Designing a minibinder for a bacterial phosphatase domain

A tryptophan on a short helix sits beside a proline-rich loop on the surface of our target, a phosphotyrosine protein phosphatase I domain-containing protein from Pseudomonadota. A helical minibinder of 94 residues is modelled against this site. Every structure and outcome here is computed, and none is measured.

Target sequence: MQHDGTGSKPENRHKYLQGALIVERPLNVLFLCTGNSARSILAEAILNHSGKGRFNAFSAGSHPSGTVNPFVLELLKQQGFATEGLRSKAWSEFATPDSPKLDFVFTVCDNAAGEVCPVWPGQPMTAHWGIEDPAAVTGDDTARRHAVSRALHMLNRRIALFTNLPFAKLDRLSLQNRLDTIGDLRKQGE

Starting binder: MTLQELLRALARVTNRALRRMRAAGDDDPERWPLYMDILGAAAGGRRDTRESYRRARRDLRRLARRLARLDMTPDEREMYAVIEEILAALDREE

A model of the two together, with the target as the first chain:
């Protein structure tokens, strides 16, 4: 017997957006940060884990570093998240004919001042979910591990709010307002 | 114009071209990733470090060559011109 306490009923897995989603399939979500080494990697791993069967998560960078932060990989493995296939890559990989059709694009950089997010093919919904860069924390390895842990906690909270949205009951404007509200929680929830 | 001002100008022109392409319903599989890569290179160069400048120089040279292979639109000719000014400015700082 299945009920909503385990995430979703089988029919809810295929219908996530009232009037805004034409295709009954897992929703494709791209997380962006500049380097695609820490924050967006964490978000991809979290959503693929907590949203399994409902979402496909990806990550990319506007200016990728080319490597995944080793403290991020360490923490994800310790917490039981899948790490296979995580890599730092350019956001242009998601604008080709072979790339997944994106339903959502979230920026997770803590500083979007002055830059306009690029428009995307297929017109996914976008929101800014910025958090502080854990790689910018000064100090020893303990301080850096703590910074990555704080980033994981913050992203996990936002992703939980996102996955629990009543997608079947929200029109596109209402959904956009909810996505933006999730992004504004940085002041209240850290 | 300073190097930082040129990098911002490149981002503005490239975003304008992206908006025009979207508004026209133009789903060009070659131009869309190219413009996104140009925008990314401009953003990376704005970090204002020696390493970011070396990378921006390599990336923008490659991207300028890709632009030059197109039958360039006015926006693309403007992007190309701004990239050439950025490359000249980066060469002076090396």
């Amino acid at each position: 017997m299945q009920h909503d306490g385990t995430g979703s009923k089988p029919e809810n897995r295929h219908k996530y957006l009232q009037g805004a989603l034409i295709v009954e399939r897992p929703l494709n979500v791209l997380f962006l940060c500049t380097g695609n080494s820490a924050r967006s990697i964490l978000a991809e791993a979290i959503l693929n884990h907590s949203g399994k069967g409902r979402f496909n998560a990806f990550s990319a960078g506007s200016h990728p570093s080319g490597t995944v932060n080793p403290f991020v990989l360490e923490l994800l493995k310790q917490q039981g998240f899948a790490t296979e296939g995580l890599r730092s890559k350019a956001w242009s990989e998601f604008a080709t004919p072979d790339s997944p059709k994106l339903d959502f694009v979230f920026t997770v950089c803590d500083n979007a001042a002055g830059e306009v997010c690029p428009v995307w093919p297929g017109q996914p919904m976008t929101a800014h979910w910025g958090i502080e860069d854990p790689a910018a924390v000064t100090g020893d390895d303990t301080a850096r591990r703590h910074a990555v842990s704080r980033a994981l906690h913050m992203l996990n909270r936002r992703i939980a709010l996102f996955t629990n949205l009543p997608f079947a009951k929200l029109d596109r404007l209402s959904l956009q307002n909810r996505l933006d509200t999730i992004g504004d929680l940085r002041k209240q929830g850290e | 114009m300073t190097l930082q001002e040129l990098l911002r100008a490149l981002a503005r022109v490239t975003n304008r071209a992206l908006r025009r392409m979207r508004a026209a319903g133009d789903d060009d599989p070659e131009r869309w990733p190219l413009y996104m890569d140009i925008l990314g290179a401009a953003a990376g160069g704005r970090r204002d470090t020696r390493e970011s400048y070396r990378r921006a120089r390599r990336d923008l040279r490659r991207l300028a060559r890709r632009l030059a292979r197109l039958d360039m639109t006015p926006d693309e000719r403007e992007m190309y011109a701004v990239i050439e000014e950025i490359l000249a400015a980066l060469d002076r700082e090396e």

The binder's second helix lies across that tryptophan, W91, and the target loop from E115 to Q123, while its third helix reaches target H63. Each variant is made from the running best and compared with it. Replacements are always in the binder, and the residues they touch are the target's.

What would you expect W32I with G40Q to do to binding?

Prediction: Probably weaken it. In helix 2, W32 spans target A95, V119, W120 and P121, whereas isoleucine reaches only P121. Q40 settles against W91 and binder N15 gains loop contacts, but these apparently cannot make up for the missing ring.

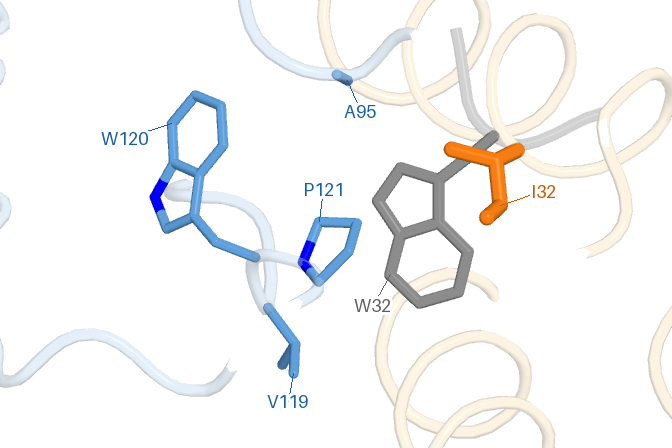
W32I beside target A95, V119, W120 and P121, with the old side chain gray, the new one orange and target residues blue. Only one of the repeated predictions is pictured each time, with dashes for its possible hydrogen bonds; a bond that most other predictions lack is treated as absent in the text.

What does L39Q with A43K do to the strength of the complex?

Prediction: Nothing notable. Position 39 in helix 2 keeps W91 but lets go of P118. One turn along, K43 reaches S62 and W91 and forms a salt bridge with E115, so loss and gain may cancel.

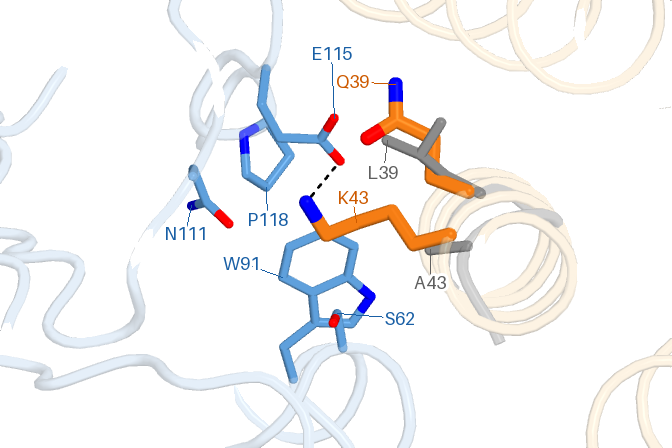
L39Q and A43K near target S62, W91, E115 and P118.

Is L39W with A43Y bad news for binding?

Prediction: Yes, binding suffers greatly. The binder has no reliable placement, so its new contacts cannot be read. Two large rings may crowd the space where leucine meets W91 and P118.

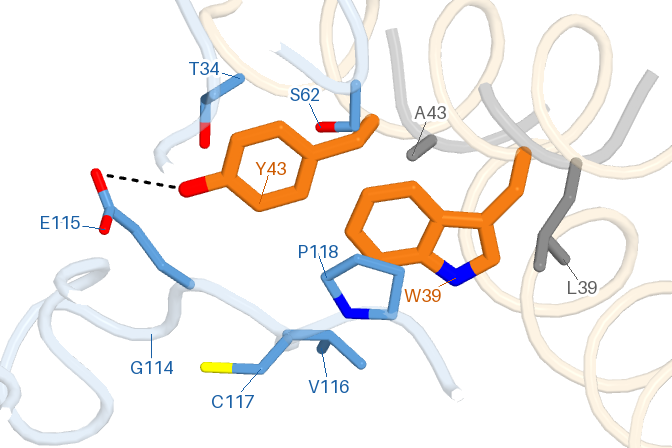
L39W and A43Y near target S62, E115 and P118.

Would the variant with W32I and R47Y bind less well than the running best?

Prediction: Yes, less well. I32 retains only A95, and Y47, in a binder loop, loses the arginine's contact with T34. Both variants carrying W32I fall behind, which suggests that the broad tryptophan ring matters.

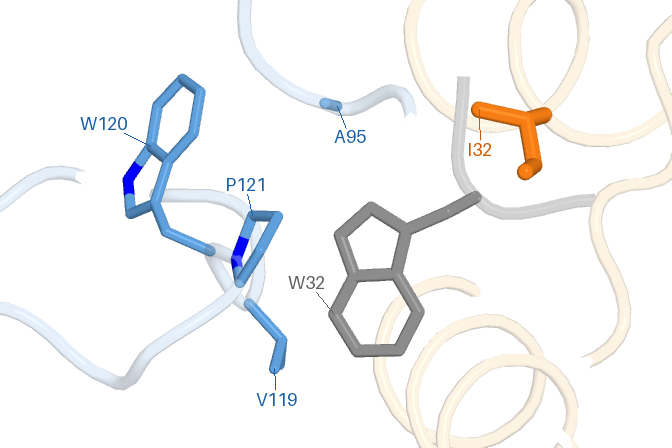
W32I with target A95, V119, W120 and P121.

Is it true, as a colleague might suspect, that N15I with R55M binds more poorly?

Prediction: No, binding is comparable. M55 in helix 3 still rests on H63, though the hydrogen bonds to H63 and the P64 backbone disappear, as does binder R46's salt bridge to E115. I15 in helix 1 only grazes the loop. Those polar links seem dispensable, or are offset by binder L18 meeting V119.

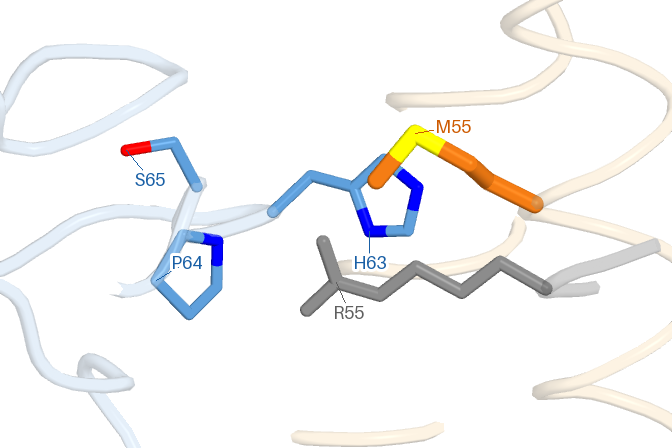
R55M beside target H63, P64 and S65.

How would you expect D37E with D59E to affect binding, if at all?

Prediction: They probably weaken it. Lengthening D37 in helix 2 costs its hydrogen bond to S92, perhaps because the shorter acid fits the gap better. E59 in helix 3 gains a hydrogen bond to H63, but binder R55 loses its own, and the R46 salt bridge goes too.

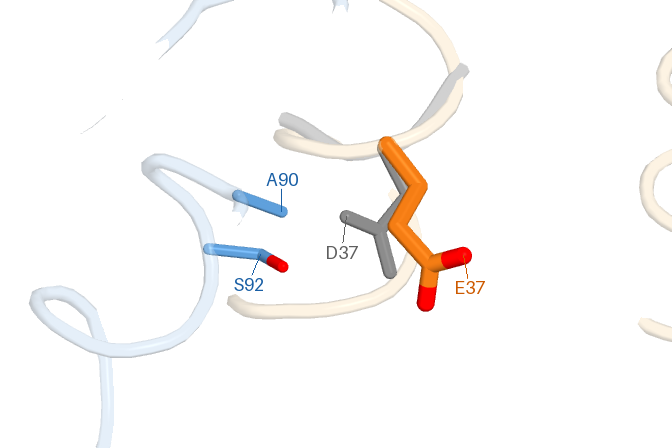
D37E beside target A90 and S92.

What does L39M with G40W do to the complex?

Prediction: It weakens it sharply, leaving no dependable binding arrangement. G40 lies just within reach of S62, H63 and W91, so there may be no room for tryptophan, although L39M could share the blame.

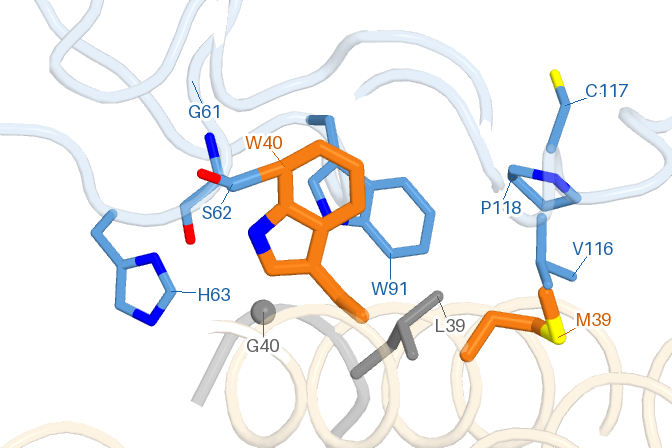
G40W and L39M near target S62, H63, W91 and P118.

Does W32V with M36K spell trouble for binding?

Prediction: Yes, serious trouble. The binder's position becomes uncertain. M36 in helix 2 normally nestles among W91, S92, P118 and W120, and putting a charge in that largely nonpolar patch while shrinking W32 is probably costly.

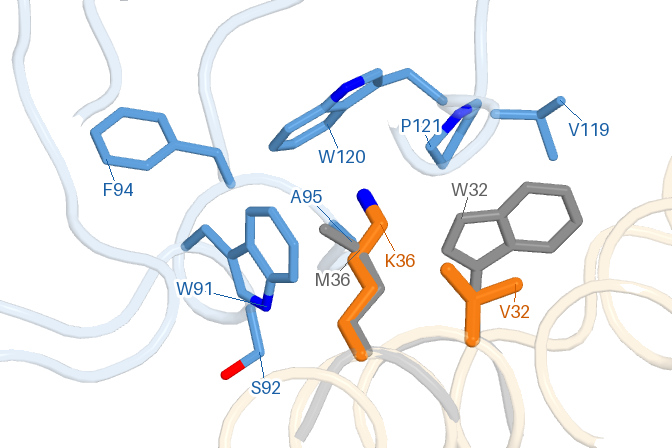
M36K and W32V, overlaid on the earlier design's pose, near target W91, S92, A95 and W120.

Would the variant with N15Q and M36F hold the target less well than the running best?

Prediction: No, it would bind far better, and it becomes the running best. F36 keeps methionine's contacts, including the backbone hydrogen bond to W91, and adds A95. Q15 merely brushes the loop, while binder L18 gains V119 and R46 loses its salt bridge. A rigid aromatic ring plausibly suits the two tryptophans and proline around it, but either replacement could contribute.

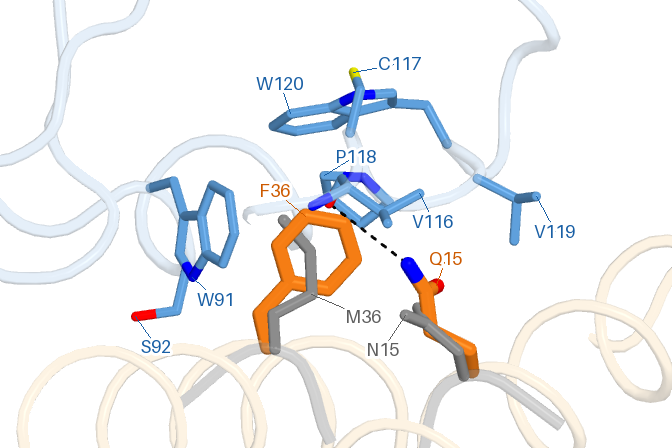
M36F and N15Q among target W91, S92, P118, V119 and W120.

Is it true that W32V with R55G binds more poorly than the running best?

Prediction: Yes, far more poorly. Valine gives up W120 and P121 and scarcely reaches A95, while glycine abandons H63 and P64. A new hydrogen bond from binder D59 to H63 seems too little to repair two stripped patches.

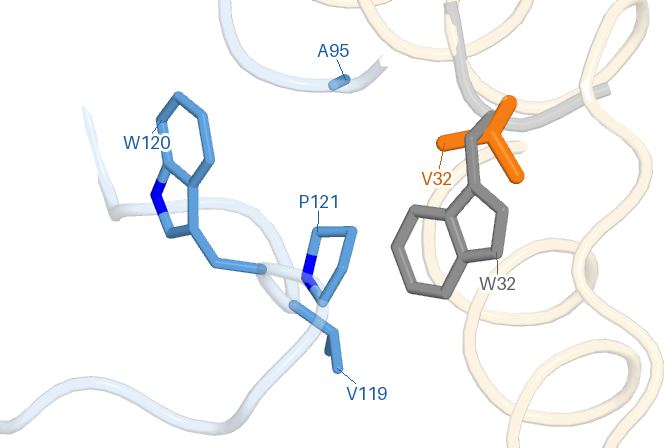
W32V beside target A95, V119, W120 and P121.

What effect on binding would you expect from A9E with F36M?

Prediction: Probably a weakening. Restoring methionine loses the packing against A95 and P118, and binder W32 also slips off A95. Position 9 in helix 1 has no lasting target contact either way and Q15 remains, so the phenylalanine probably accounts for at least part of the earlier gain.

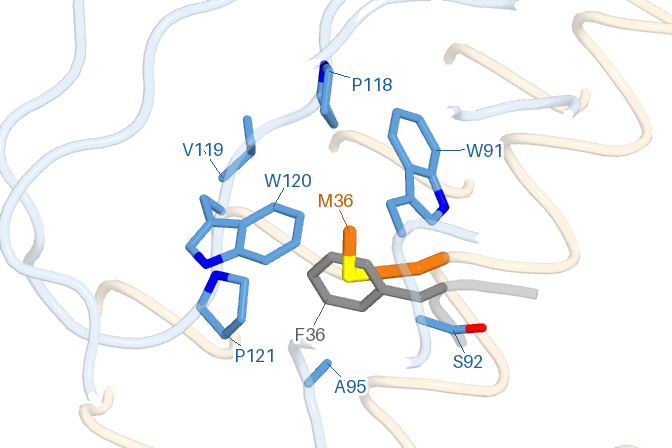
F36M among target W91, A95, P118 and W120.

Is W32F with F36D bad news for the complex?

Prediction: Yes, binding suffers badly, and no trustworthy arrangement emerges. Aspartate is costly to remove from water and probably a poor partner for W91, P118 and W120. The smaller ring at 32 may add to the loss.

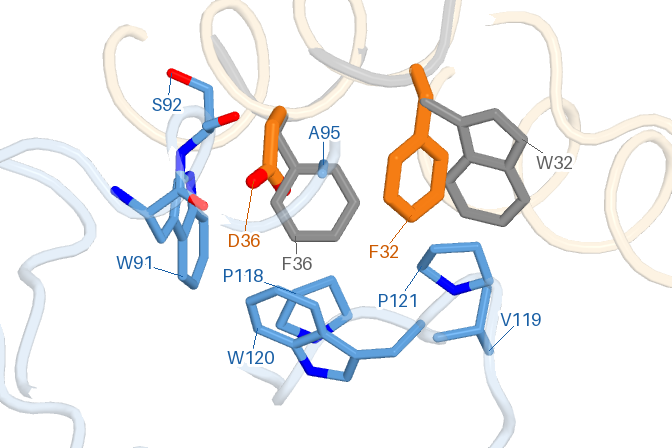
F36D and W32F, overlaid on the earlier design's pose, near target W91, P118, W120 and P121.

Would the variant with A43I and I86A bind less well than the running best?

Prediction: No, it would bind better, and both replacements carry forward. Where alanine only skims E115, I43 leans on W91, and binder R46 regains its salt bridge as L18 leaves V119. Position 86 in helix 4 has no stable target contact before or after. Extra nonpolar cover for W91 is thus the likelier cause, though it is not tested alone.

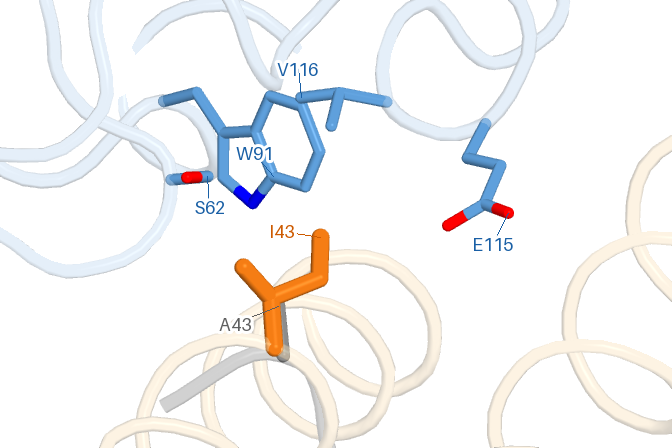
A43I near target S62, W91, E115 and V116.

A colleague thinks P33A with D75E binds more poorly. Do you agree?

Prediction: Yes, binding drops. P33 in helix 2 rests on T96, whereas alanine only brushes S92 and A95. Position 75 in helix 4 stays out of the interface, which points to the loss of proline's contact or its stiffness.

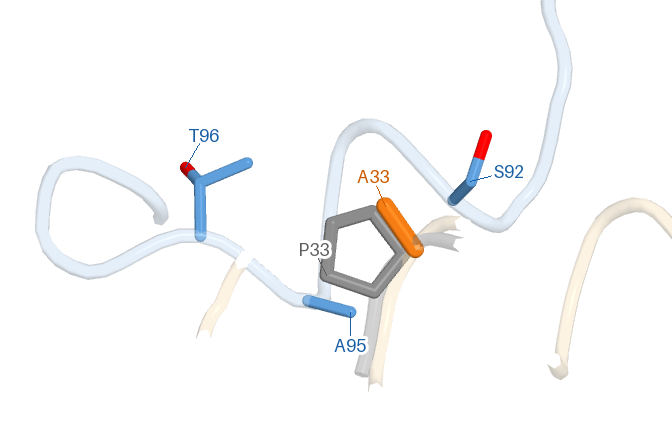
P33A beside target S92, A95 and T96.

What, if anything, would you expect Q4M with P29R to do to binding?

Prediction: Probably nothing. Arginine at loop position 29 lies against P97 just as proline does, and position 4 in helix 1 does not engage the target in either form.

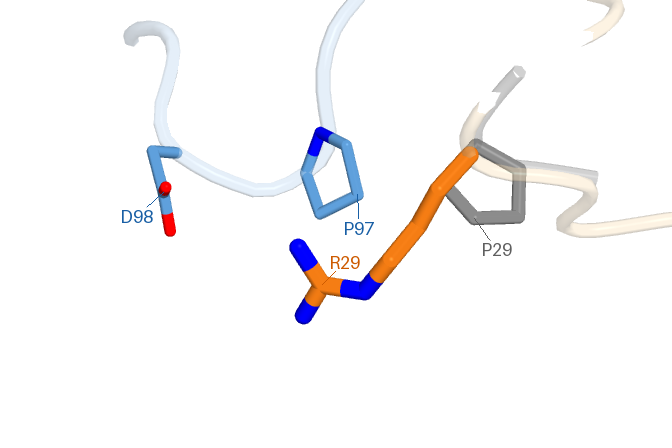
P29R beside target P97 and D98.

What does F36E with A41E do to the strength of the complex?

Prediction: It weakens it greatly, and the binder cannot be placed with confidence. Glutamate at 36 brings charge to the nonpolar patch, probably repeating the problem with lysine and aspartate. E41, replacing a helix 2 alanine at the edge of H63, may also contribute.

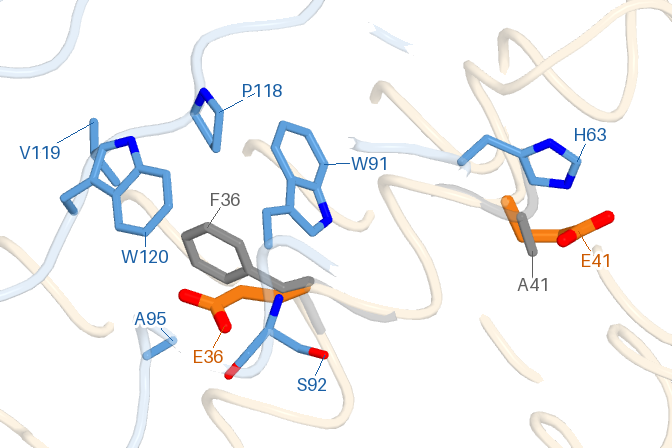
F36E and A41E, overlaid on the earlier design's pose, near target H63, W91, P118 and W120.

Is P29R with A68E bad news for binding?

Prediction: No, the news is neutral. R29 keeps P97 and adds a salt bridge to D98, while position 68 in helix 3 remains outside the interface. An ion pair at the rim may gain little because water competes for both charges.

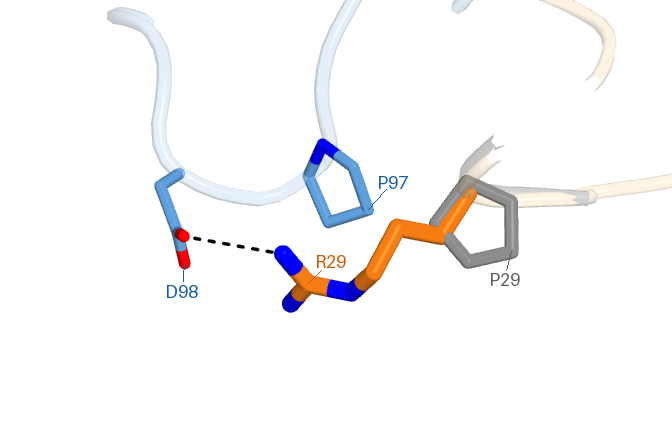
P29R with target P97 and D98.

Would the variant with T2S and P33A bind less well than the running best?

Prediction: Yes, less well. Position 2, at the start of the chain, has no regular partner on the target, and A33 again loses T96. The same setback with a different companion strengthens the case for proline.

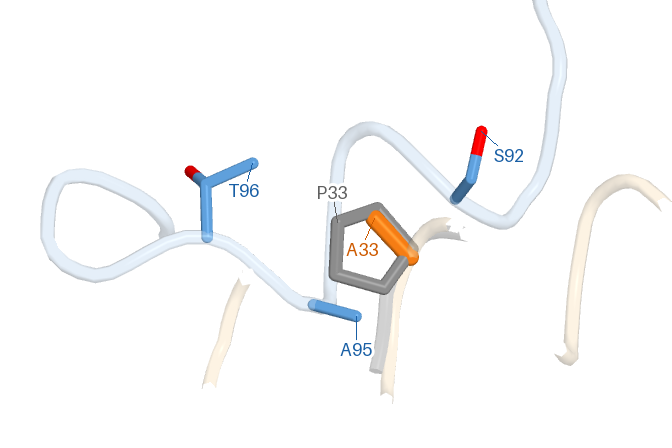
P33A with target S92, A95 and T96.

The overall best design carries N15Q, M36F, A43I and I86A. It is predicted to bind far better than the starting binder, with a confidently modelled interface.

Final binder: MTLQELLRALARVTQRALRRMRAAGDDDPERWPLYFDILGAAIGGRRDTRESYRRARRDLRRLARRLARLDMTPDEREMYAVIEEALAALDREE

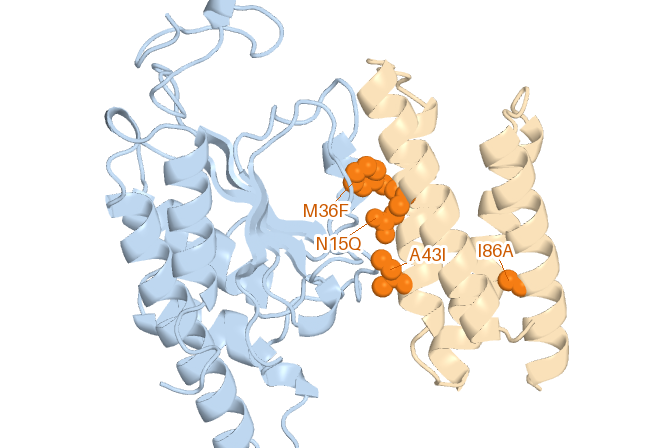
The whole final complex, with the target pale blue, the binder pale orange and side chains that differ from the start as orange spheres.

The predictions favor a nonpolar face on binder helix 2, covering target W91, A95, P118, W120 and P121. Its core is a broad tryptophan at 32 and a phenylalanine at 36, flanked by proline at 33 against T96 and medium-sized aliphatic side chains at 39 and 43 against W91. Because replacements come in pairs, these individual preferences are inferences.

Around that core, the predictions favor a short acid at binder position 37 for target S92, and a side chain at 55 long enough to rest on H63. In the final model, binder Q15, R19 and R22 also line the target loop from helix 1. Salt bridges from binder positions 29 and 46 show no consistent predicted benefit. The changes to avoid are charge at 36, a smaller residue at 32, loss of proline at 33, and bulky rings crowded into 39, 40 and 43.